Side-chain swaps in a minibinder for a GIY-YIG nuclease family protein

The target, a GIY-YIG nuclease family protein or one domain of it: MAFYLVRARPRRELVAELSHRLEQGEFHQLRPFGHALTHSLQEARWDSAAREAVWEEEDYCTPPLAQERAAVLDRYFENLRVERVREGEGWQQIASLPSLWEPATNPDGEGARP

The starting binder, 80 residues long: NKLKSISQDNLDFLLRIYDMVVAGKFTPSRRMLKRNLSDDEYEVSDEQARLIYDAFHDAKELGLSKEEFKEAAISIFKSQ

Computed backbone of the complex, before any changes:
């Protein structure tokens, strides 16, 4: 088991679909990673300067996130990259960033999408 | 309550993980195993999680066959 700080550019046209599937719990059934992936995506942050979604992921695969990418992430994200971290270090590094999902509902117009 | 035998769904899951572990593509953890084998009807004990984790280790390091691993998994979840 390992922990990664994940950075990826969301495919703008598919963000709403991903949000809906996540809210419906569709990924929980994807064993062994579904629960970890669901938690990570629900808590994902938005780095507006880099135009990237960022999250910490608990992972079991070699290469990192191979199953998650094949099943979910490659449909919704581009340029996915990882940095190995200790548990919680990734979340600490991105704690000041806004939620990927909350800015999409911001009425001020700047965060009309994640 | 009575001891519950391993479900076919959980056994199929473990055998899929076995294939990945022996191929060097997957590293299980006790927490992952306990989380993914437990449901509303059955909570995997810490001892069961440890025993199945050790069986994956033996599969990788000692060359435990898929059939031997399957028998170990069935035994681990019957004896609770």
């Amino acid at each position: 088991m390992a922990f990664y700080l994940v950075r990826a550019r969301p495919r703008r046209e598919l963000v709403a679909e991903l949000s809906h599937r996540l809210e419906q719990g569709e990924f929980h059934q994807l064993r062994p990673f579904g629960h970890a992936l669901t938690h990570s995506l629900q808590e994902a942050r938005w780095d507006s300067a880099a135009r990237e979604a960022v999250w910490e992921e608990e992972d079991y695969c070699t290469p990192p996130l191979a199953q998650e990418r094949a099943a979910v992430l490659d449909r919704y994200f581009e340029n996915l990259r990882v940095e190995r971290v200790r548990e919680g270090e990734g979340w600490q590094q991105i704690a000041s960033l806004p939620s990927l999902w909350e800015p999409a509902t911001n009425p001020d117009g700047e965060g009309a999408r994640p | 309550n009575k001891l519950k035998s391993i479900s076919q769904d959980n056994l199929d899951f473990l055998l899929r993980i076995y294939d990945m572990v022996v191929a060097g593509k997957f590293t299980p953890s006790r927490r992952m195993l306990k989380r993914n084998l437990s449901d509303d009807e059955y909570e995997v004990s810490d001892e069961q999680a440890r025993l199945i984790y050790d069986a994956f280790h033996d599969a990788k390091e000692l060359g435990l066959s898929k059939e031997e691993f399957k028998e170990a998994a069935i035994s681990i979840f019957k004896s609770q």

The site on the target centers on loop residues Arg31 and Pro32 and the stretch from Glu58 to Thr62, with Met1, His35, Gln67 and Glu87 also taking part. The binder meets it with its first two helices and the loop between them. Both proteins have an Arg31.

Every structure and outcome here is a computer prediction, not a laboratory measurement. Each round tests one swap against the working design, the best binder so far.

Does swapping the binder's Phe26 to Ile tend to improve or spoil binding?

Prediction: It tends to improve it, and Ile26 joins the working design. Both side chains reach from the binder's loop to the target's Pro32 and Tyr60, while binder Met20 loses most of its contact with target Gln67. The smaller, branched side chain may fit more comfortably, but the contacts alone do not explain the gain.

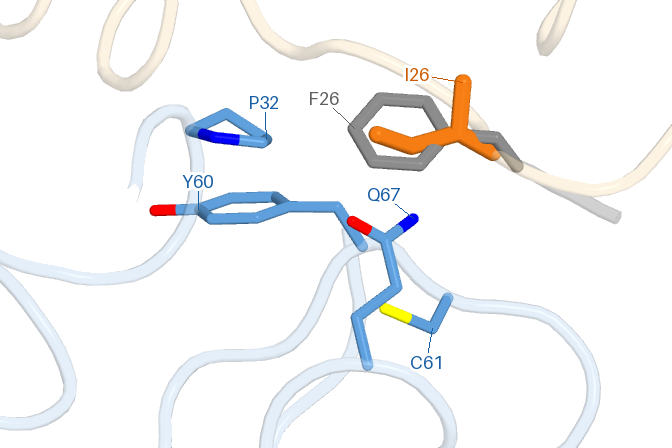
Phe26 to Ile near target Pro32, Tyr60, Cys61 and Gln67, with the old side chain gray, the new one orange and target residues blue. Dashes in these pictures mark polar contacts in a single prediction; the text goes by what most predictions agree on, which may be fewer bonds.

Would Phe13 to Tyr make the binder better?

Prediction: Probably not; it looks far worse, and Phe13 stays. In the first helix, Phe13 rests against the target's Arg31 and Pro32. With Tyr, no reliable bound arrangement emerges. The added hydroxyl may lack room or a hydrogen-bond partner.

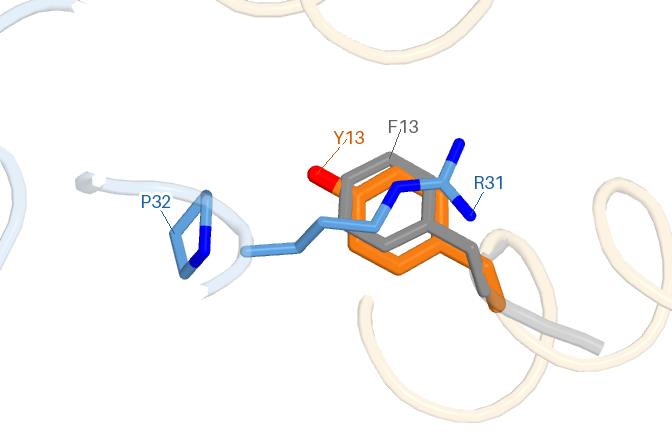
Phe13 to Tyr beside target Arg31 and Pro32.

Can you assess whether Lys25 to Arg damages binding?

Prediction: It doesn't; binding is about the same, and Lys25 is kept. Either residue in this binder loop makes a backbone-to-backbone hydrogen bond with target Thr62, which needs no particular side chain.

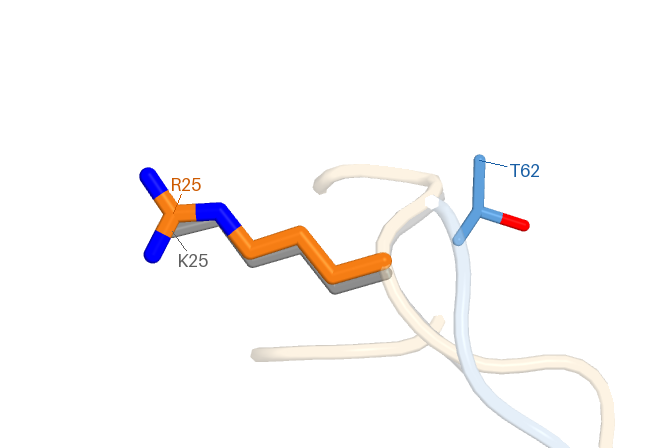
Lys25 to Arg beside target Thr62.

Is Phe13 to Trp likely to help or hurt binding?

Prediction: It tends to hurt it, so the swap is dropped. Trp still lies against target Arg31 and Pro32, but its neighbors suffer. Binder Asp9 loses its backbone hydrogen bond to that arginine, and Ile17 loses touch with Pro32. Binder Arg16 stops bonding to the arginine's backbone and sits near its positive charge, an unfavorable pairing. The larger ring seems to crowd the patch.

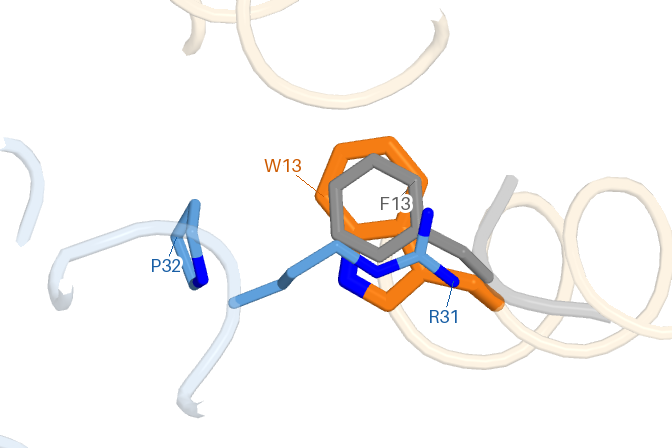
Phe13 to Trp beside target Arg31 and Pro32.

Would changing the binder's Arg31 to Tyr make it better?

Prediction: Probably not; it looks far worse, and the arginine stays. From the second helix, it forms salt bridges with the target's Glu58 and Glu87. Tyr merely leans on Glu58, and an uncharged ring presumably cannot replace a positive charge beside these acids.

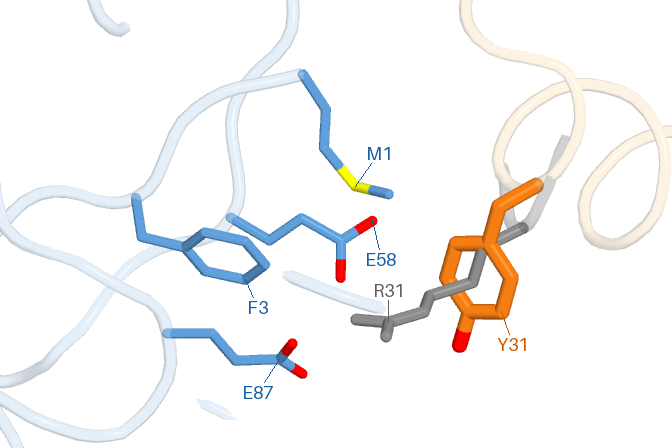
Binder Arg31 to Tyr near target Met1, Phe3, Glu58 and Glu87.

Does Met20 to Gln damage binding?

Prediction: It doesn't; binding improves, and Gln20 is carried forward. Met20, in the first helix, only grazes target Gln67, whereas Gln hydrogen-bonds to it. An amide has similar reach to Met and likely suits this polar partner better. Other shifts may contribute: binder Ile26 trades target Tyr60 for Gln67, and binder Arg31 comes against target Met1.

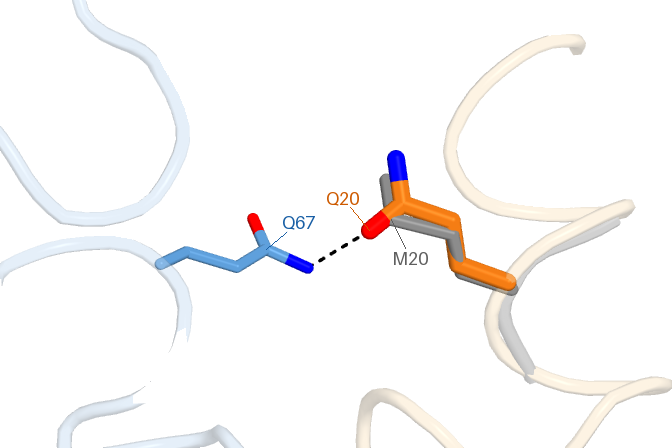
Met20 to Gln beside target Gln67.

Could you tell me whether Arg35 to Met tends to improve or spoil binding?

Prediction: It tends to spoil it, so Arg35 remains. In the working design, this second-helix arginine lies along target His35, forms a salt bridge with Glu58 and hydrogen-bonds to Tyr60. Met keeps only the His35 contact, and binder Arg31 slips away from target Met1. A long side chain apparently needs the charged tip to do the whole job.

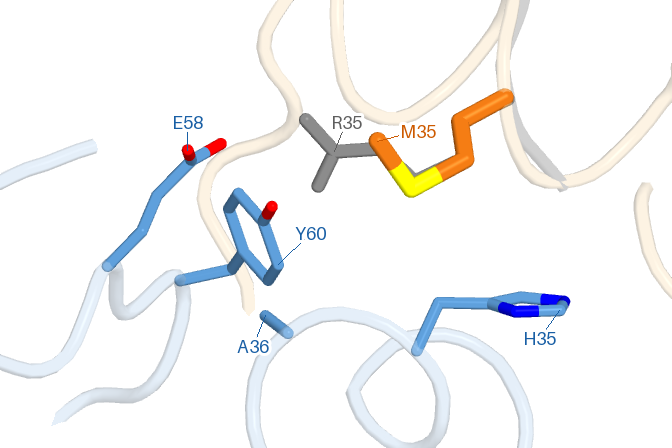
Arg35 to Met near target His35, Ala36, Glu58 and Tyr60.

Would Asp9 to Ser give a better binder?

Prediction: Probably not; it looks unchanged, and Asp9 is kept. Asp9, in the first helix, holds target Arg31 through a backbone hydrogen bond and a salt bridge. Ser preserves the former and replaces the latter with a hydrogen bond, suggesting that a neutral polar group is enough here.

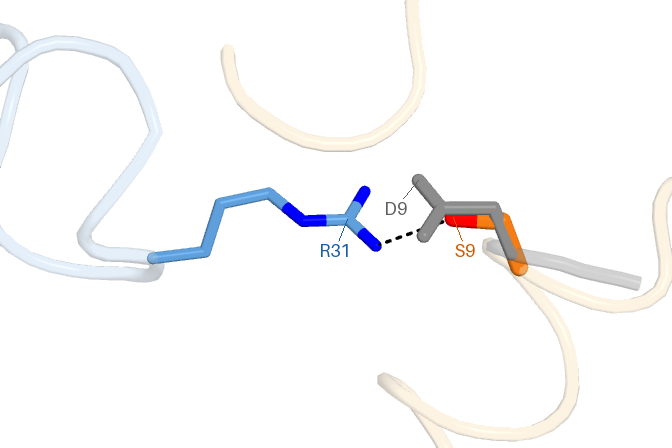
Asp9 to Ser beside target Arg31.

Does Glu71 to Gln do binding any harm?

Prediction: It doesn't; binding is stable, and the working design stays as it is. This position is in the binder's fourth helix, where neither residue makes lasting contact with the target, so the lost charge probably matters little.

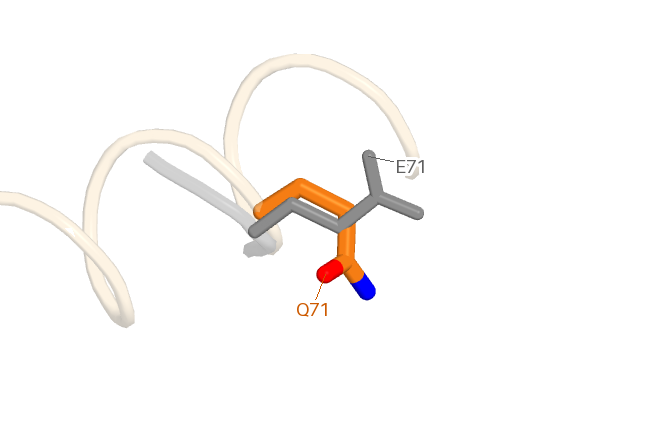
Glu71 to Gln, with no target residue close enough to be drawn.

With Gln20 now in place, does Lys25 to Arg improve or spoil binding?

Prediction: It seems to do neither, and Lys25 stays. The backbone hydrogen bond to target Thr62 persists, and the longer positive side chain finds no new partner.

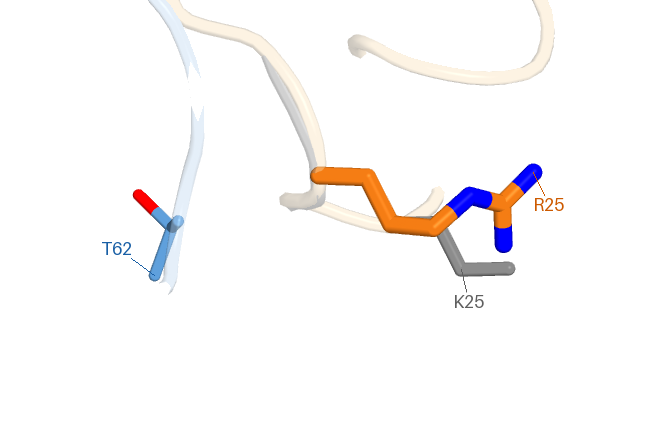
Lys25 to Arg next to target Thr62.

Would Lys25 to Tyr make the binder better?

Prediction: Probably not; it looks about the same and is not adopted. The backbone bond to target Thr62 survives even with an uncharged ring here, again suggesting that the main chain does the work. Binder Arg31 loses its contact with target Met1, at no evident cost.

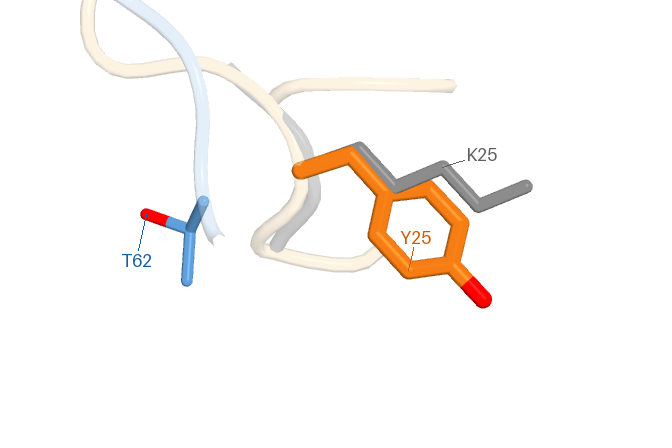
Lys25 to Tyr beside target Thr62.

Can you assess whether Val44 to Ala damages binding?

Prediction: It doesn't; binding holds steady, and Val44 is retained. Neither side chain in this binder loop touches the target consistently, so trimming it leaves the interface as it was.

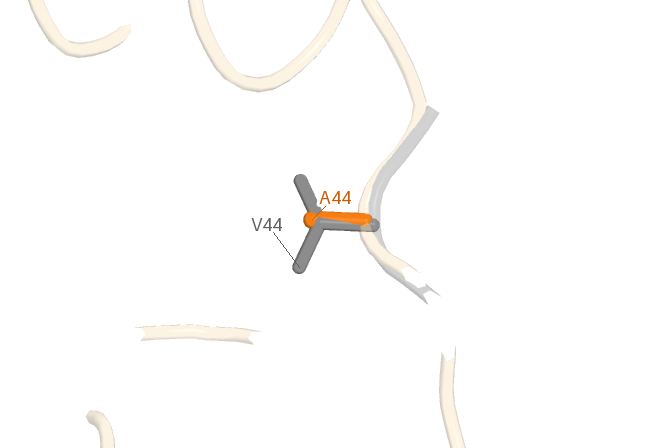
Val44 to Ala, with no target residue near enough to be drawn.

Does Ile26 to Gln tend to improve or spoil binding?

Prediction: It tends to spoil it badly, and Ile26 stays. Ile nestles against target Pro32 and Gln67, while the Gln variant yields no trustworthy placement on the target. Since Phe and Ile both sit here, the spot probably needs a nonpolar side chain. Burying an amide against a proline ring would cost it its bonds to water.

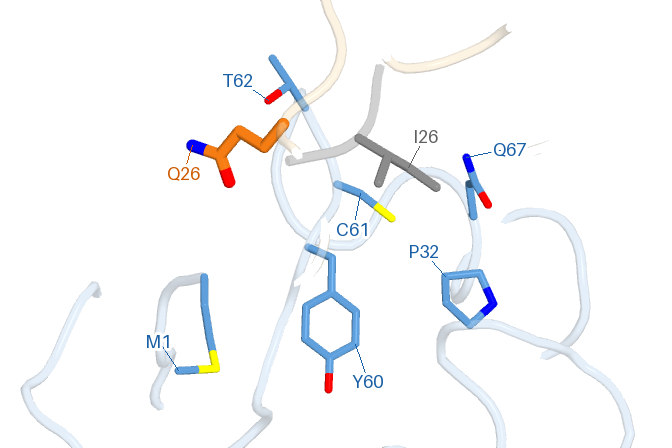
Ile26 to Gln, laid onto the earlier design's pose, near target Met1, Pro32, Tyr60, Cys61, Thr62 and Gln67.

Would Phe13 to Trp make the binder better now that it carries Gln20?

Prediction: Probably not; it looks worse again and is set aside. Trp keeps Phe's contacts with target Arg31 and Pro32, but binder Asp9 and Arg16 each lose a hydrogen bond to that arginine, and Ile17 leaves Pro32. Arg16 again ends up near the like charge. The apparent crowding is unrelieved by Gln20.

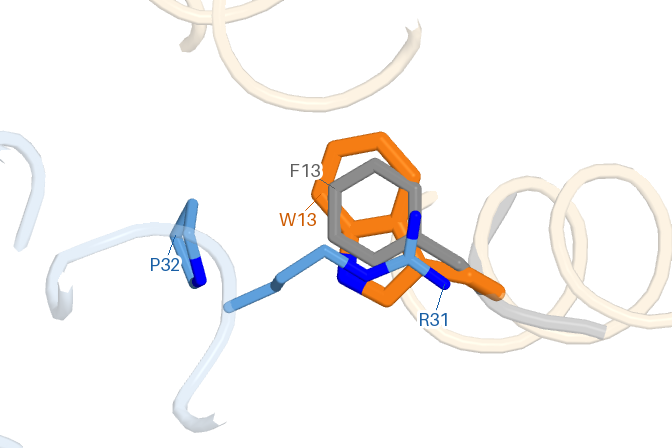
Phe13 to Trp next to target Arg31 and Pro32.

Does Phe13 to Val damage binding?

Prediction: It does; binding suffers greatly, and Phe13 remains. Val touches target Arg31 but no longer reaches Pro32. Binder Asp9 loses both its salt bridge and its backbone hydrogen bond to the arginine, and Arg16 loses its bond to that residue's backbone. Taken with Tyr and Trp, this suggests a close-fitting spot where Phe's ring also helps position the surrounding polar contacts.

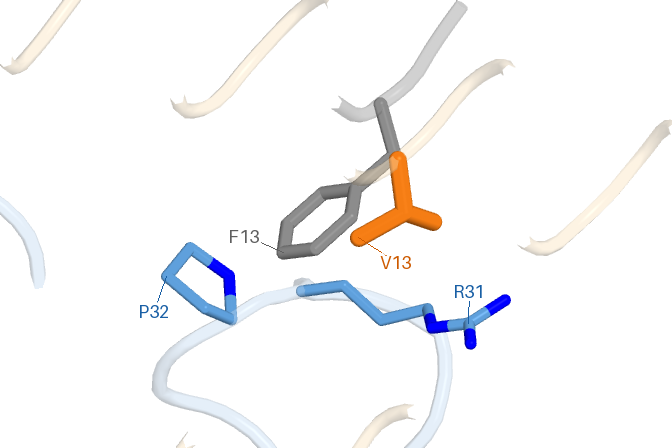
Phe13 to Val beside target Arg31 and Pro32.

In the design with Gln20, does swapping the binder's Arg31 to Tyr improve or spoil binding?

Prediction: It tends to spoil it severely, and the arginine is kept. Arg touches target Met1 as well as forming salt bridges with Glu58 and Glu87, while Tyr only brushes Glu58. Losing the charge pairing is again the likeliest cause.

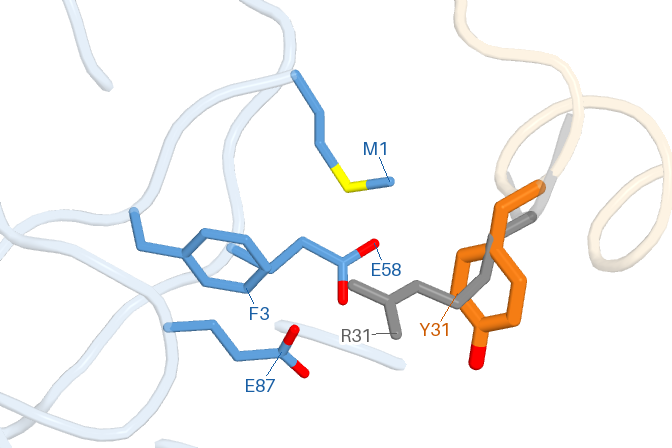
Binder Arg31 to Tyr among target Met1, Phe3, Glu58 and Glu87.

The best design overall carries Phe26 to Ile and Met20 to Gln. It is predicted to bind far better than the starting binder, with a confidently modelled interface.

Its sequence: NKLKSISQDNLDFLLRIYDQVVAGKITPSRRMLKRNLSDDEYEVSDEQARLIYDAFHDAKELGLSKEEFKEAAISIFKSQ

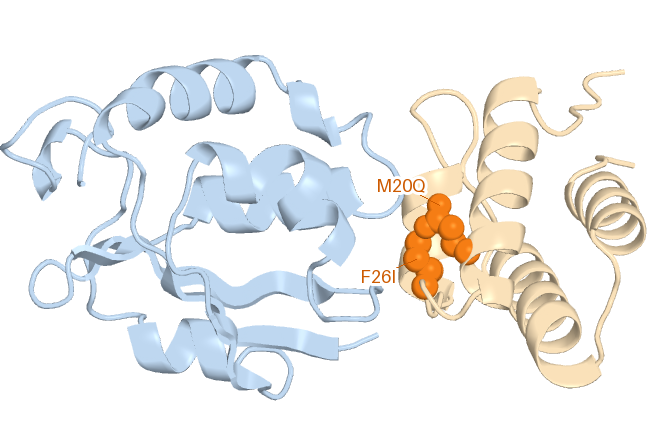
The whole final complex, with the target pale blue, the binder pale orange and the side chains that differ from the start as orange spheres.

For this target, the predictions favor nonpolar cover over its Pro32, ringed by polar contacts. At binder position 13 they favor Phe over every alternative tried, and at 26 a nonpolar residue, with Ile ahead of Phe. They favor Gln at 20 to hydrogen-bond with target Gln67, and Arg at binder positions 31 and 35 to meet target Glu58, with binder Arg31 also reaching Glu87.

Binder Asn10, Arg16, Ile17, Met32 and Asn36 also contact the target's Arg31 or Pro32, while Thr27 bonds backbone-to-backbone with target Tyr60 and Ser29 touches target Met1. These were never swapped, so their preferences are unknown. Position 9 accepts Asp or Ser, position 25 contributes through its backbone, and the swaps at 44 and 71 make no predicted difference.

What the predictions disfavor is resizing Phe13 or adding a hydroxyl to it, putting a polar amide at 26, and replacing either acid-facing arginine with an uncharged side chain.